Mutating an antibody against a halobacterial output domain

The target was a halobacterial output domain-containing protein from Natrialbaceae, possibly one domain of it: MDSHAPSYQVVEAVAQKEGVSPSELSPPLFHVVDPEALDALAQPDGDSSTPVEITFHYREYVVRVESGPEVSISVEDSTVSVDSSQTASEQPAHFED

The starting antibody Fv, its heavy and light chains each numbered sequentially, was: VH: QVQLQQSGAEVKKPGESLKISCKGSGYDFTKYRIGWVRQMPGKGLEWMGIINIRDSDTRYSPSFQGQVTISADKSISTAYMQWSSLKASDTAMYYCARQEDSDDYDPENDRGRVLLIWGQGTMVTVSS VL: DIQMTQSPSTLSASVGDRVTITCRASQSVFNELAWYQQKPGKAPKLLIYQASSLQSGVPSRFSGSESGTEFTLTISSLQPDDFATYYCQQGWQSSLTFGQGTKLEIK

This is the structural model for those sequences.
Amino acid sequence: MDSHAPSYQVVEAVAQKEGVSPSELSPPLFHVVDPEALDALAQPDGDSSTPVEITFHYREYVVRVESGPEVSISVEDSTVSVDSSQTASEQPAHFED
Amino acid sequence: QVQLQQSGAEVKKPGESLKISCKGSGYDFTKYRIGWVRQMPGKGLEWMGIINIRDSDTRYSPSFQGQVTISADKSISTAYMQWSSLKASDTAMYYCARQEDSDDYDPENDRGRVLLIWGQGTMVTVSS
Amino acid sequence: DIQMTQSPSTLSASVGDRVTITCRASQSVFNELAWYQQKPGKAPKLLIYQASSLQSGVPSRFSGSESGTEFTLTISSLQPDDFATYYCQQGWQSSLTFGQGTKLEIK
Repeated sequence: MDSHAPSYQVVEAVAQKEGVSPSELSPPLFHVVDPEALDALAQPDGDSSTPVEITFHYREYVVRVESGPEVSISVEDSTVSVDSSQTASEQPAHFED
Repeated sequence: QVQLQQSGAEVKKPGESLKISCKGSGYDFTKYRIGWVRQMPGKGLEWMGIINIRDSDTRYSPSFQGQVTISADKSISTAYMQWSSLKASDTAMYYCARQEDSDDYDPENDRGRVLLIWGQGTMVTVSS
Repeated sequence: DIQMTQSPSTLSASVGDRVTITCRASQSVFNELAWYQQKPGKAPKLLIYQASSLQSGVPSRFSGSESGTEFTLTISSLQPDDFATYYCQQGWQSSLTFGQGTKLEIK
């Protein structure tokens, strides 16, 4: 058990599957799930006798997080072959107020 | 032009209630969250909480949970912060700010959870 | 709860100096780190978002960088308008946190 929160581990796992650095993932994880809430639910205080499983879609994947003394993360491709290539999002114009 | 206009300075006594306002203009007020930041005299910035204008979902910093109420009236593009019973330790500058991570994610315009548009601040002084 | 530790607390410098302010997060925030400038009696102004992206209208002498959990704001050639207090802020968690601030004073 290292110092990495479950949300950190999710980002690392998805980035590894994509072959990119974590900072290149778009959208950031917090647009899909609250990292603070995920970390609290997946690593509850004490040893709960019942593990909690959290499942969500992030990018083209289904992510499963199971609570416990050591958090378990799985990342599975949920995409049917729809064609679209992976393209990092691009910022076209400056945003003005 | 995009701006947040806050209500004027307040001088209050301990135990009094107070509601201050933050009115947005120049943009669709319901597309962004409004956060609140406290700055005690001579001190740094403290995030207090946030409201999602679209659905009124409100979250508070643990330090401020139960101490204030954040609300909004989207029909007049206004967010509020409210105290039921002020303390001398509530003396501070209070800013509202638009948080730039909108619910309608747009990679061209999403800067993350940053506070881009700020109100001018409302000074609240609580003294006997 | 992510703590943001800025250093130094106060920095004295002259016009034309290169200035560096650092901010360290107590855990990874990835690139979700912002820098703000605040002058007395004024609201903070966003300078840098996502660690290194320069906000529109901010002079190019400001830059940001990251290495692990350590973030740096650099002013390449200090101007009179840059004397202010600077704050970092993490936006990875929904409970945002600011650093304690760095006051940049004229020497």

Every structure and binding effect here was computed, and none was measured.

1. According to the prediction, heavy arginine 113 to valine with light phenylalanine 30 to tryptophan made the binder far worse at holding the target than the template, meaning the best design so far. Heavy Arg113 had lain against target Phe30, and light Phe30 against target Tyr8, Val11 and Pro22. The mutant could not be placed reliably on the target. Valine may have been too short, or tryptophan too bulky, and the starting design remained the template.

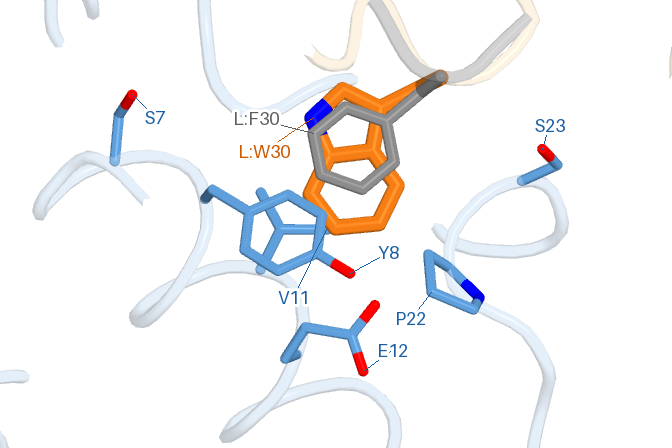
Light phenylalanine 30 (gray) to tryptophan (orange), laid onto the template's pose, with target residues including Tyr8, Val11 and Pro22 in blue. Dashes in these pictures mark polar contacts in a single prediction; some don't hold up in repeat predictions, and the text doesn't count them.

2. Heavy aspartate 110 to tryptophan, with light serine 28 to isoleucine, serine 94 to lysine and serine 95 to glycine, was predicted to fall far short of the template. Heavy Asp110 had hydrogen-bonded to target His31, light Ser28 had touched target Tyr8, and light Ser94 and Ser95 had bonded to the target's acidic patch at Asp34 and Glu36. No dependable pose emerged, perhaps because so many small polar groups went at once.

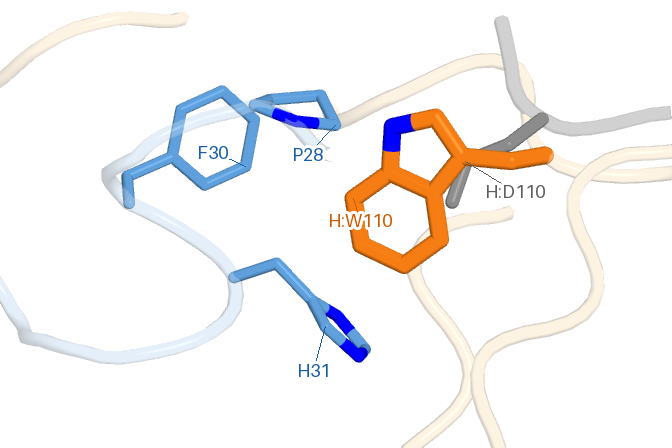
Heavy aspartate 110 to tryptophan, with target Pro28, Phe30 and His31.

3. After heavy arginine 98 to leucine, with light phenylalanine 30 to tyrosine, serine 56 to asparagine and tryptophan 92 to tyrosine, the binder was expected to hold on far more loosely than the template. Its position became uncertain. Heavy Arg98 and light Ser56 had made no lasting contact, so my suspicion fell on the aromatics. Light Trp92 had covered target Val11, Leu29, Phe30 and Pro35, and tyrosine there or at light 30 could have put a hydroxyl against greasy surface.

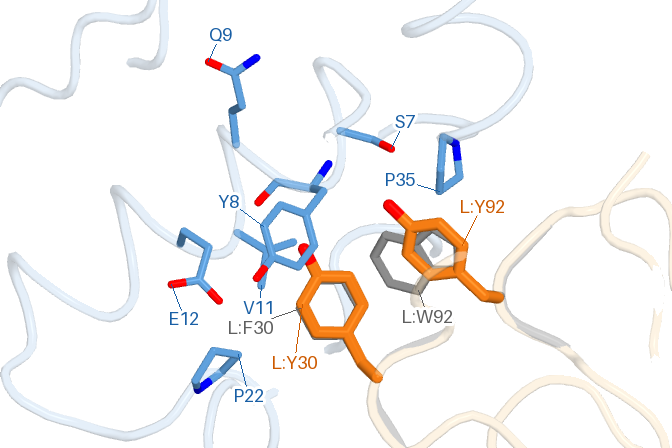
Light tryptophan 92 and phenylalanine 30, each to tyrosine, laid onto the template's pose near target Tyr8, Val11, Pro22 and Pro35.

4. If I had to sum up the predicted effect of heavy leucine 116 to arginine in a word, it would be neutral. Although this position lay in the third heavy loop, neither side chain steadily met the target, which probably explains why a new charge mattered so little. The template stayed.

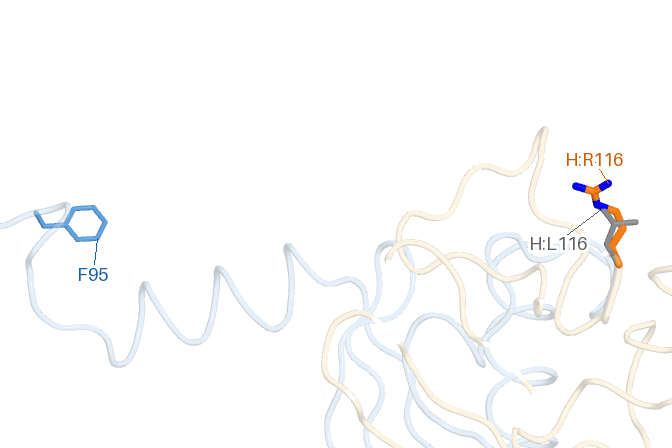
Heavy leucine 116 to arginine, with target Phe95.

5. In the prediction, heavy tyrosine 105 to histidine and proline 107 to valine, with light glutamine 93 to isoleucine and serine 94 to proline, left the binder far worse at holding the target. Heavy Tyr105 had bonded to target Ser26 and rested on Pro27, Pro28 and His31, while heavy Pro107 grazed target Ser26. Both light residues had met target Glu36. The mutant found no convincing pose; a smaller ring and the shuffling of prolines may have unsettled both third loops.

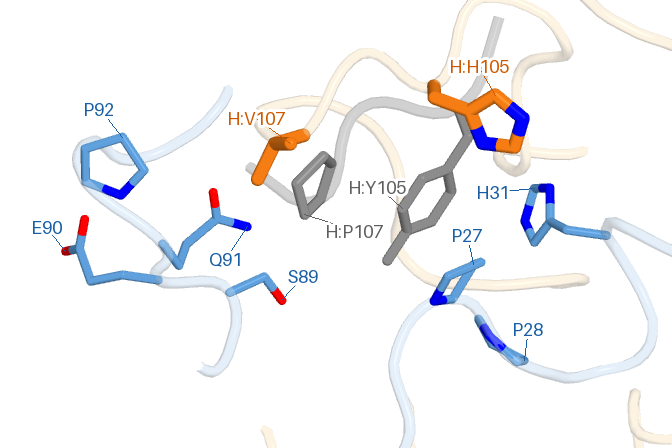
Heavy tyrosine 105 to histidine and proline 107 to valine, laid onto the template's pose near target Pro27, Pro28 and His31.

6. Heavy aspartate 28 to asparagine with light glutamate 32 to leucine was predicted to outperform the template, and became the new one. Heavy 28 stayed clear of the target. Light Leu32 packed against target Phe30 as the glutamate had, plausibly a better match for a nonpolar ring, although both mutations also removed negative charge facing an acidic protein. Light Gln27 and Ser28 gained hydrogen bonds to target Tyr8, and light Asn31 to target Ser23, while light Trp92 left target Phe30.

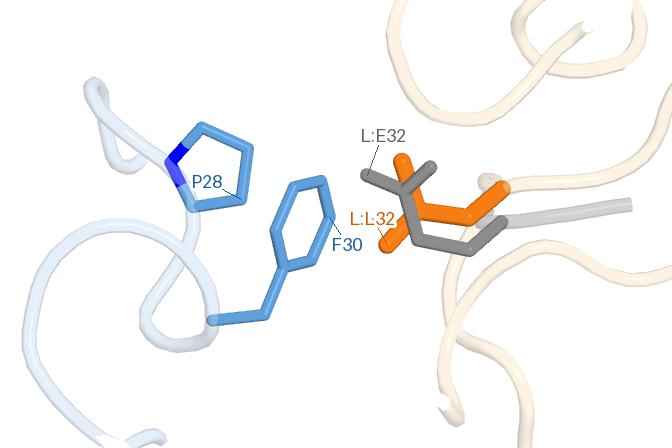
Light glutamate 32 to leucine, with target Pro28 and Phe30.

7. After light tryptophan 92 to proline, the modelled grip was far looser than the template's. The tryptophan had nestled among target Ser7, Tyr8, Val11, Leu29 and Pro35 and hydrogen-bonded to Tyr8. Proline offered neither a broad ring nor a hydrogen-bond donor, and might have bent the loop too. This mutation alone was enough to leave no credible pose.

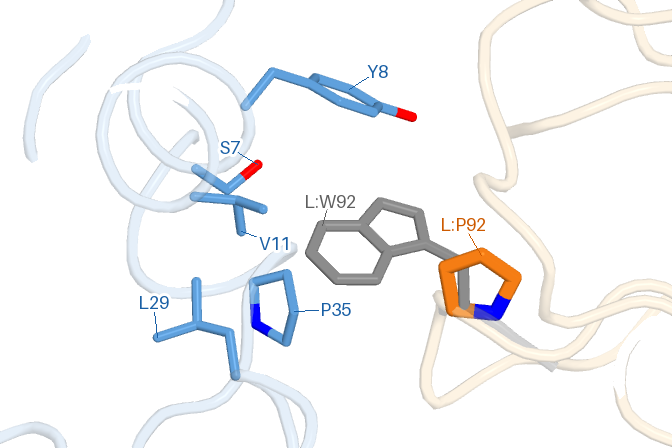
Light tryptophan 92 to proline, laid onto the template's pose among target Ser7, Tyr8, Val11, Leu29 and Pro35.

8. My word for the predicted effect of light glutamine 93 to arginine would be better. Arginine kept the packing against target Glu36 and added a salt bridge to target Asp39, as a long, positive side chain beside an acidic helix might. Elsewhere, light Asp1 no longer sat near the like charge of target Glu36, and light Asn31 gained a bond to the backbone of target Ser23. Light Trp92 lost target Val11, and light Ser95 its backbone bond to target Glu36. This mutant became the template.

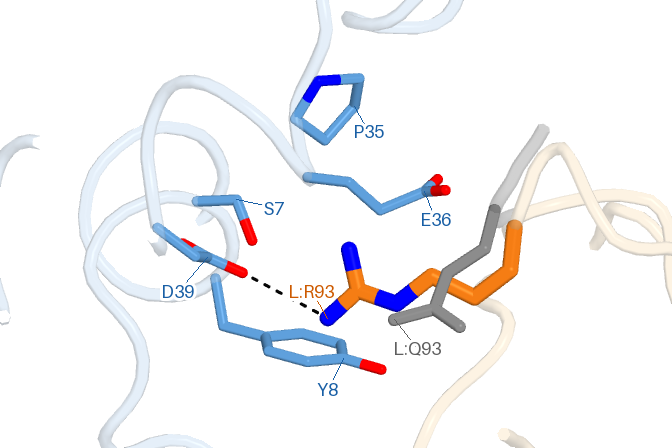
Light glutamine 93 to arginine, with target residues including Glu36 and Asp39.

9. According to the prediction, heavy arginine 113 to tyrosine with light serine 95 to asparagine made the binder far worse at holding the target. Locally, little changed: heavy 113 still lay on target Phe30, and light 95 still just brushed target Glu36. But heavy Tyr105 lost target Ser26 and Pro27, and light Asn31 lost its backbone bond to target Ser23. Heavy Asp110 gained packing on target His31, yet the small rearrangement seemed costly overall.

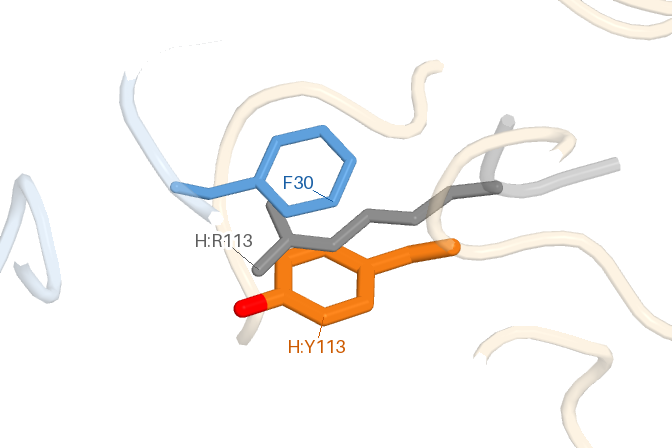
Heavy arginine 113 to tyrosine, with target Phe30.

10. Light glutamine 27 to lysine, phenylalanine 30 to glutamine, arginine 93 to glutamine and serine 94 to glycine were together predicted to underperform the template by a wide margin. The pose was left in doubt. Light Gln27 had only skimmed the target, but the other mutations removed the ring on target Tyr8, Val11 and Pro22, the charge that reached Asp39, and a hydroxyl bonded to Glu36. Those losses probably added up.

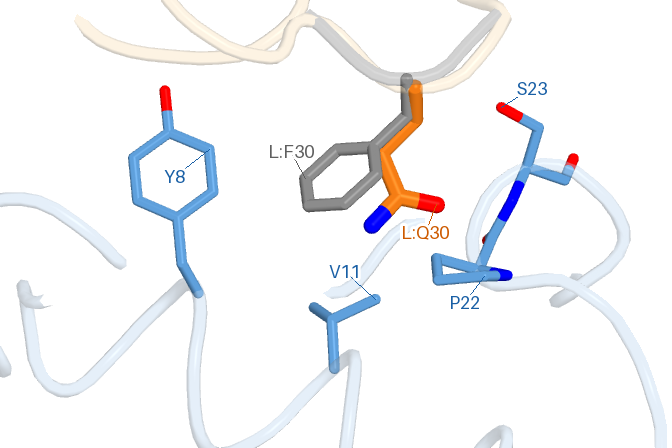
Light phenylalanine 30 to glutamine, laid onto the template's pose near target Tyr8, Val11, Pro22 and Ser23.

11. After heavy serine 102 to alanine and tyrosine 105 to glycine, with light serine 28 to lysine and leucine 32 to threonine, the computed hold was far looser than the template's. No trustworthy pose remained. Heavy Ser102 had hardly reached target His31, but glycine removed the whole ring lying on target Pro27 and His31. Threonine offered less nonpolar surface to target Pro28 and Phe30, and lysine may have crowded target Tyr8. I could not separate these effects.

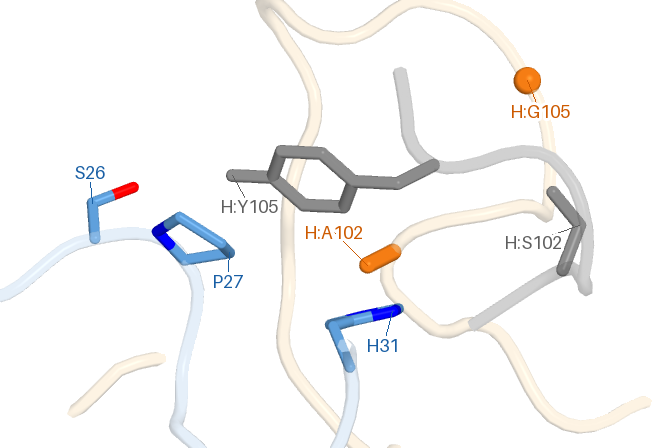
Heavy tyrosine 105 to glycine and serine 102 to alanine, laid onto the template's pose near target Ser26, Pro27 and His31.

12. For light serine 94 to isoleucine, the prediction in a word was worse. Serine had hydrogen-bonded to target Glu36 through both backbone and side chain, whereas isoleucine made only glancing contact. In this setting, a hydroxyl apparently suited the carboxylate better than a branched hydrocarbon did.

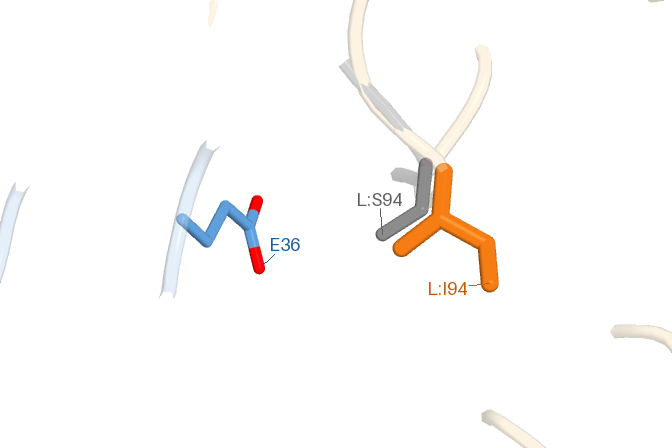
Light serine 94 to isoleucine, with target Glu36.

13. The prediction had light tryptophan 92 to isoleucine making the binder far worse at holding the target. As with proline, the mutant had no settled pose. Being hydrophobic was evidently insufficient: isoleucine could not reproduce the side-chain bond to target Tyr8, and probably could not span Ser7, Tyr8, Leu29 and Pro35 as the flat indole had.

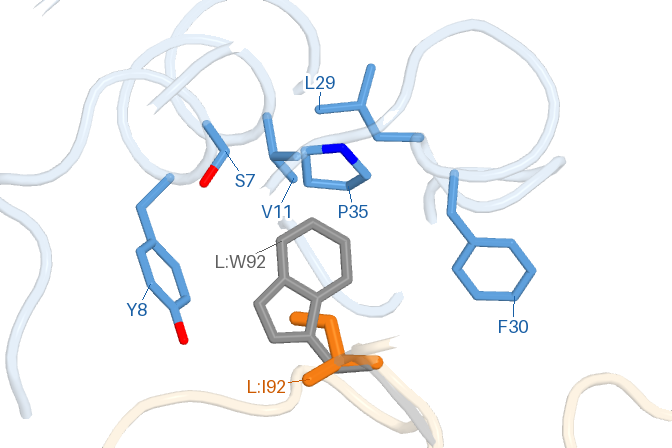
Light tryptophan 92 to isoleucine, laid onto the template's pose among target Ser7, Tyr8, Val11, Leu29, Phe30 and Pro35.

14. Light glycine 91 to arginine was predicted to underperform the template. Both residues made only marginal contact with target Phe30, so the new charge found no partner on the target. Light Arg93 even gained a hydrogen bond to target Ser7. The contacts did not explain the decline, though replacing glycine may have strained the loop.

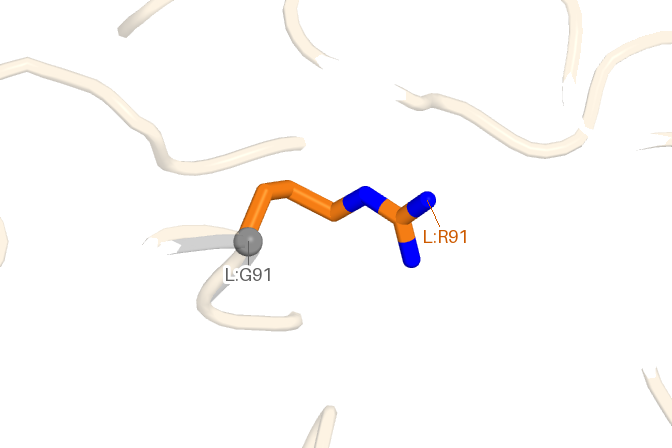
Light glycine 91 to arginine, with no target residue near enough to draw.

15. After light glutamine 55 to leucine and serine 94 to isoleucine, the binder was expected to hold on more loosely than the template. Light 55 had no regular target contact in either form. Light Ile94 kept the backbone bond to target Glu36 but lacked the hydroxyl, and light Asn31 lost its bond to the backbone of target Ser23. The leucine thus did not rescue the isoleucine.

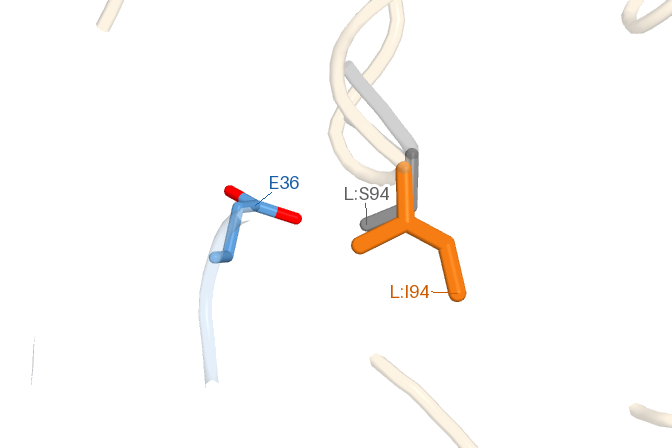
Light serine 94 to isoleucine in the double mutant, with target Glu36.

16. I would sum up heavy aspartate 106 to asparagine with leucine 115 to phenylalanine as neutral in the prediction. Neither position engaged the target steadily, before or after. Removing a negative charge was therefore no automatic gain, even against this acidic protein, and the template was kept.

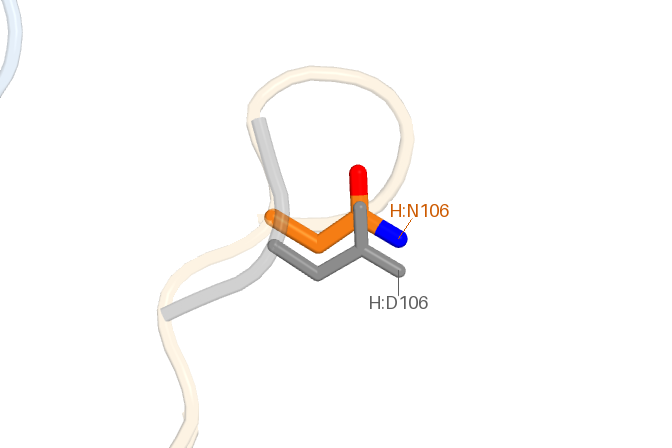
Heavy aspartate 106 to asparagine, with no target residue near enough to draw.

17. According to the prediction, heavy arginine 59 to lysine with light asparagine 31 to phenylalanine made the binder far worse at holding the target. Heavy Lys59 preserved the arginine's salt bridge to target Glu36. Light Phe31 still touched target Ser23, but the hydrogen bonds that asparagine had made there were gone. That seemed the likelier cause, although neither mutation was tried alone.

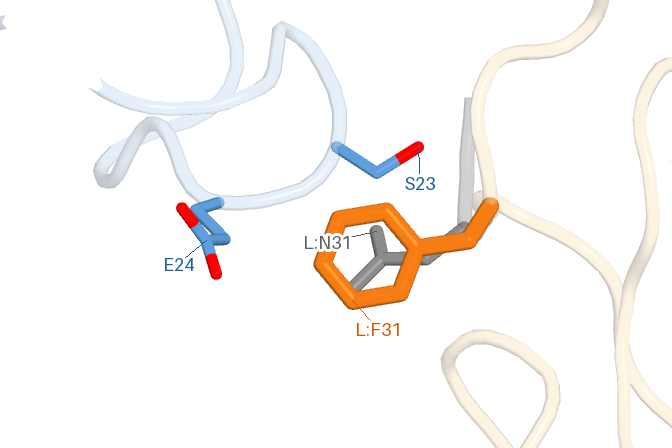
Light asparagine 31 to phenylalanine, with target Ser23 and Glu24.

18. Heavy glutamine 99 to asparagine and serine 102 to methionine, with light glutamine 55 to leucine and serine 94 to isoleucine, was predicted to outperform the template, and replaced it. Heavy 99 and light 55 stayed off the target, and heavy Met102, like the serine, only grazed target His31. Light Ile94 lacked the hydroxyl but kept its backbone bond and packed on target Glu36. Heavy Asp101 gained a bond to target His31, light Arg93 bonded to target Ser7, and light Trp92 regained target Phe30. Since the light pair alone had fared worse, one or both heavy mutations made the difference, perhaps by reshaping their loop.

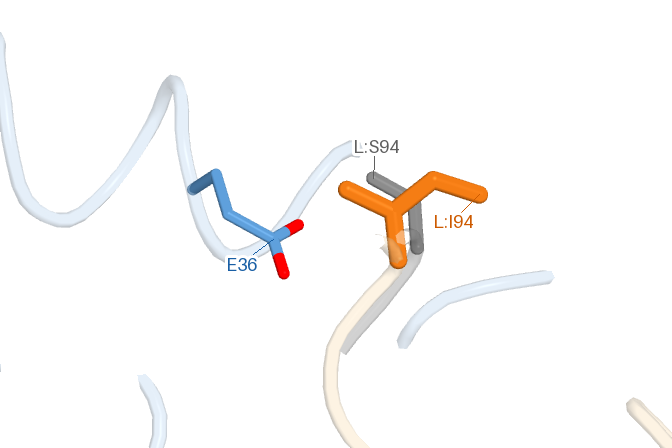
Light serine 94 to isoleucine in the quadruple mutant, with target Glu36.

That mutant was the best overall, with a confidently modelled interface and predicted binding far better than at the start. It carried heavy Asn28, Asn99 and Met102, and light Leu32, Leu55, Arg93 and Ile94.

Its sequence was: VH: QVQLQQSGAEVKKPGESLKISCKGSGYNFTKYRIGWVRQMPGKGLEWMGIINIRDSDTRYSPSFQGQVTISADKSISTAYMQWSSLKASDTAMYYCARNEDMDDYDPENDRGRVLLIWGQGTMVTVSS VL: DIQMTQSPSTLSASVGDRVTITCRASQSVFNLLAWYQQKPGKAPKLLIYQASSLLSGVPSRFSGSESGTEFTLTISSLQPDDFATYYCQQGWRISLTFGQGTKLEIK

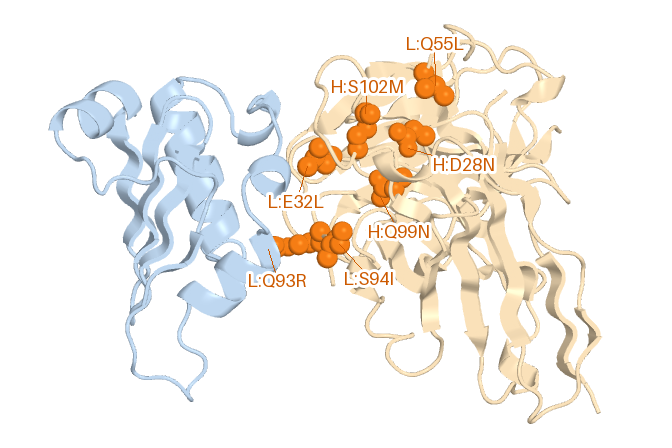
The final complex, target in pale blue and binder in pale orange, with side chains that differ from the start as orange spheres.

So what did this target want? The predictions favored an aromatic center, with light Trp92 against target Ser7, Tyr8, Leu29, Phe30 and Pro35, and light Phe30 against target Tyr8, Val11 and Pro22. Nonpolar light Leu32 sat on target Pro28, heavy Tyr105 on target Pro27 and His31, and heavy Arg113 on target Phe30. Of these, only light 92 was mutated alone, so the case for tryptophan was firmest.

Around that center, the predictions favored positive charge that actually reached the acidic patch: light Arg93 for target Glu36 and Asp39, and heavy Arg59 for target Asp34. Small polar residues served the edges, with light Ser28 at target Tyr8, light Asn31 at target Ser23, and heavy Asp101 and Asp110 at target His31. Light 94 kept a backbone bond to target Glu36, with isoleucine favored over serine only alongside the heavy-loop mutations. The predictions argued against shrinking the aromatics, putting arginine at light 91, or giving up hydrogen bonds for bulk alone.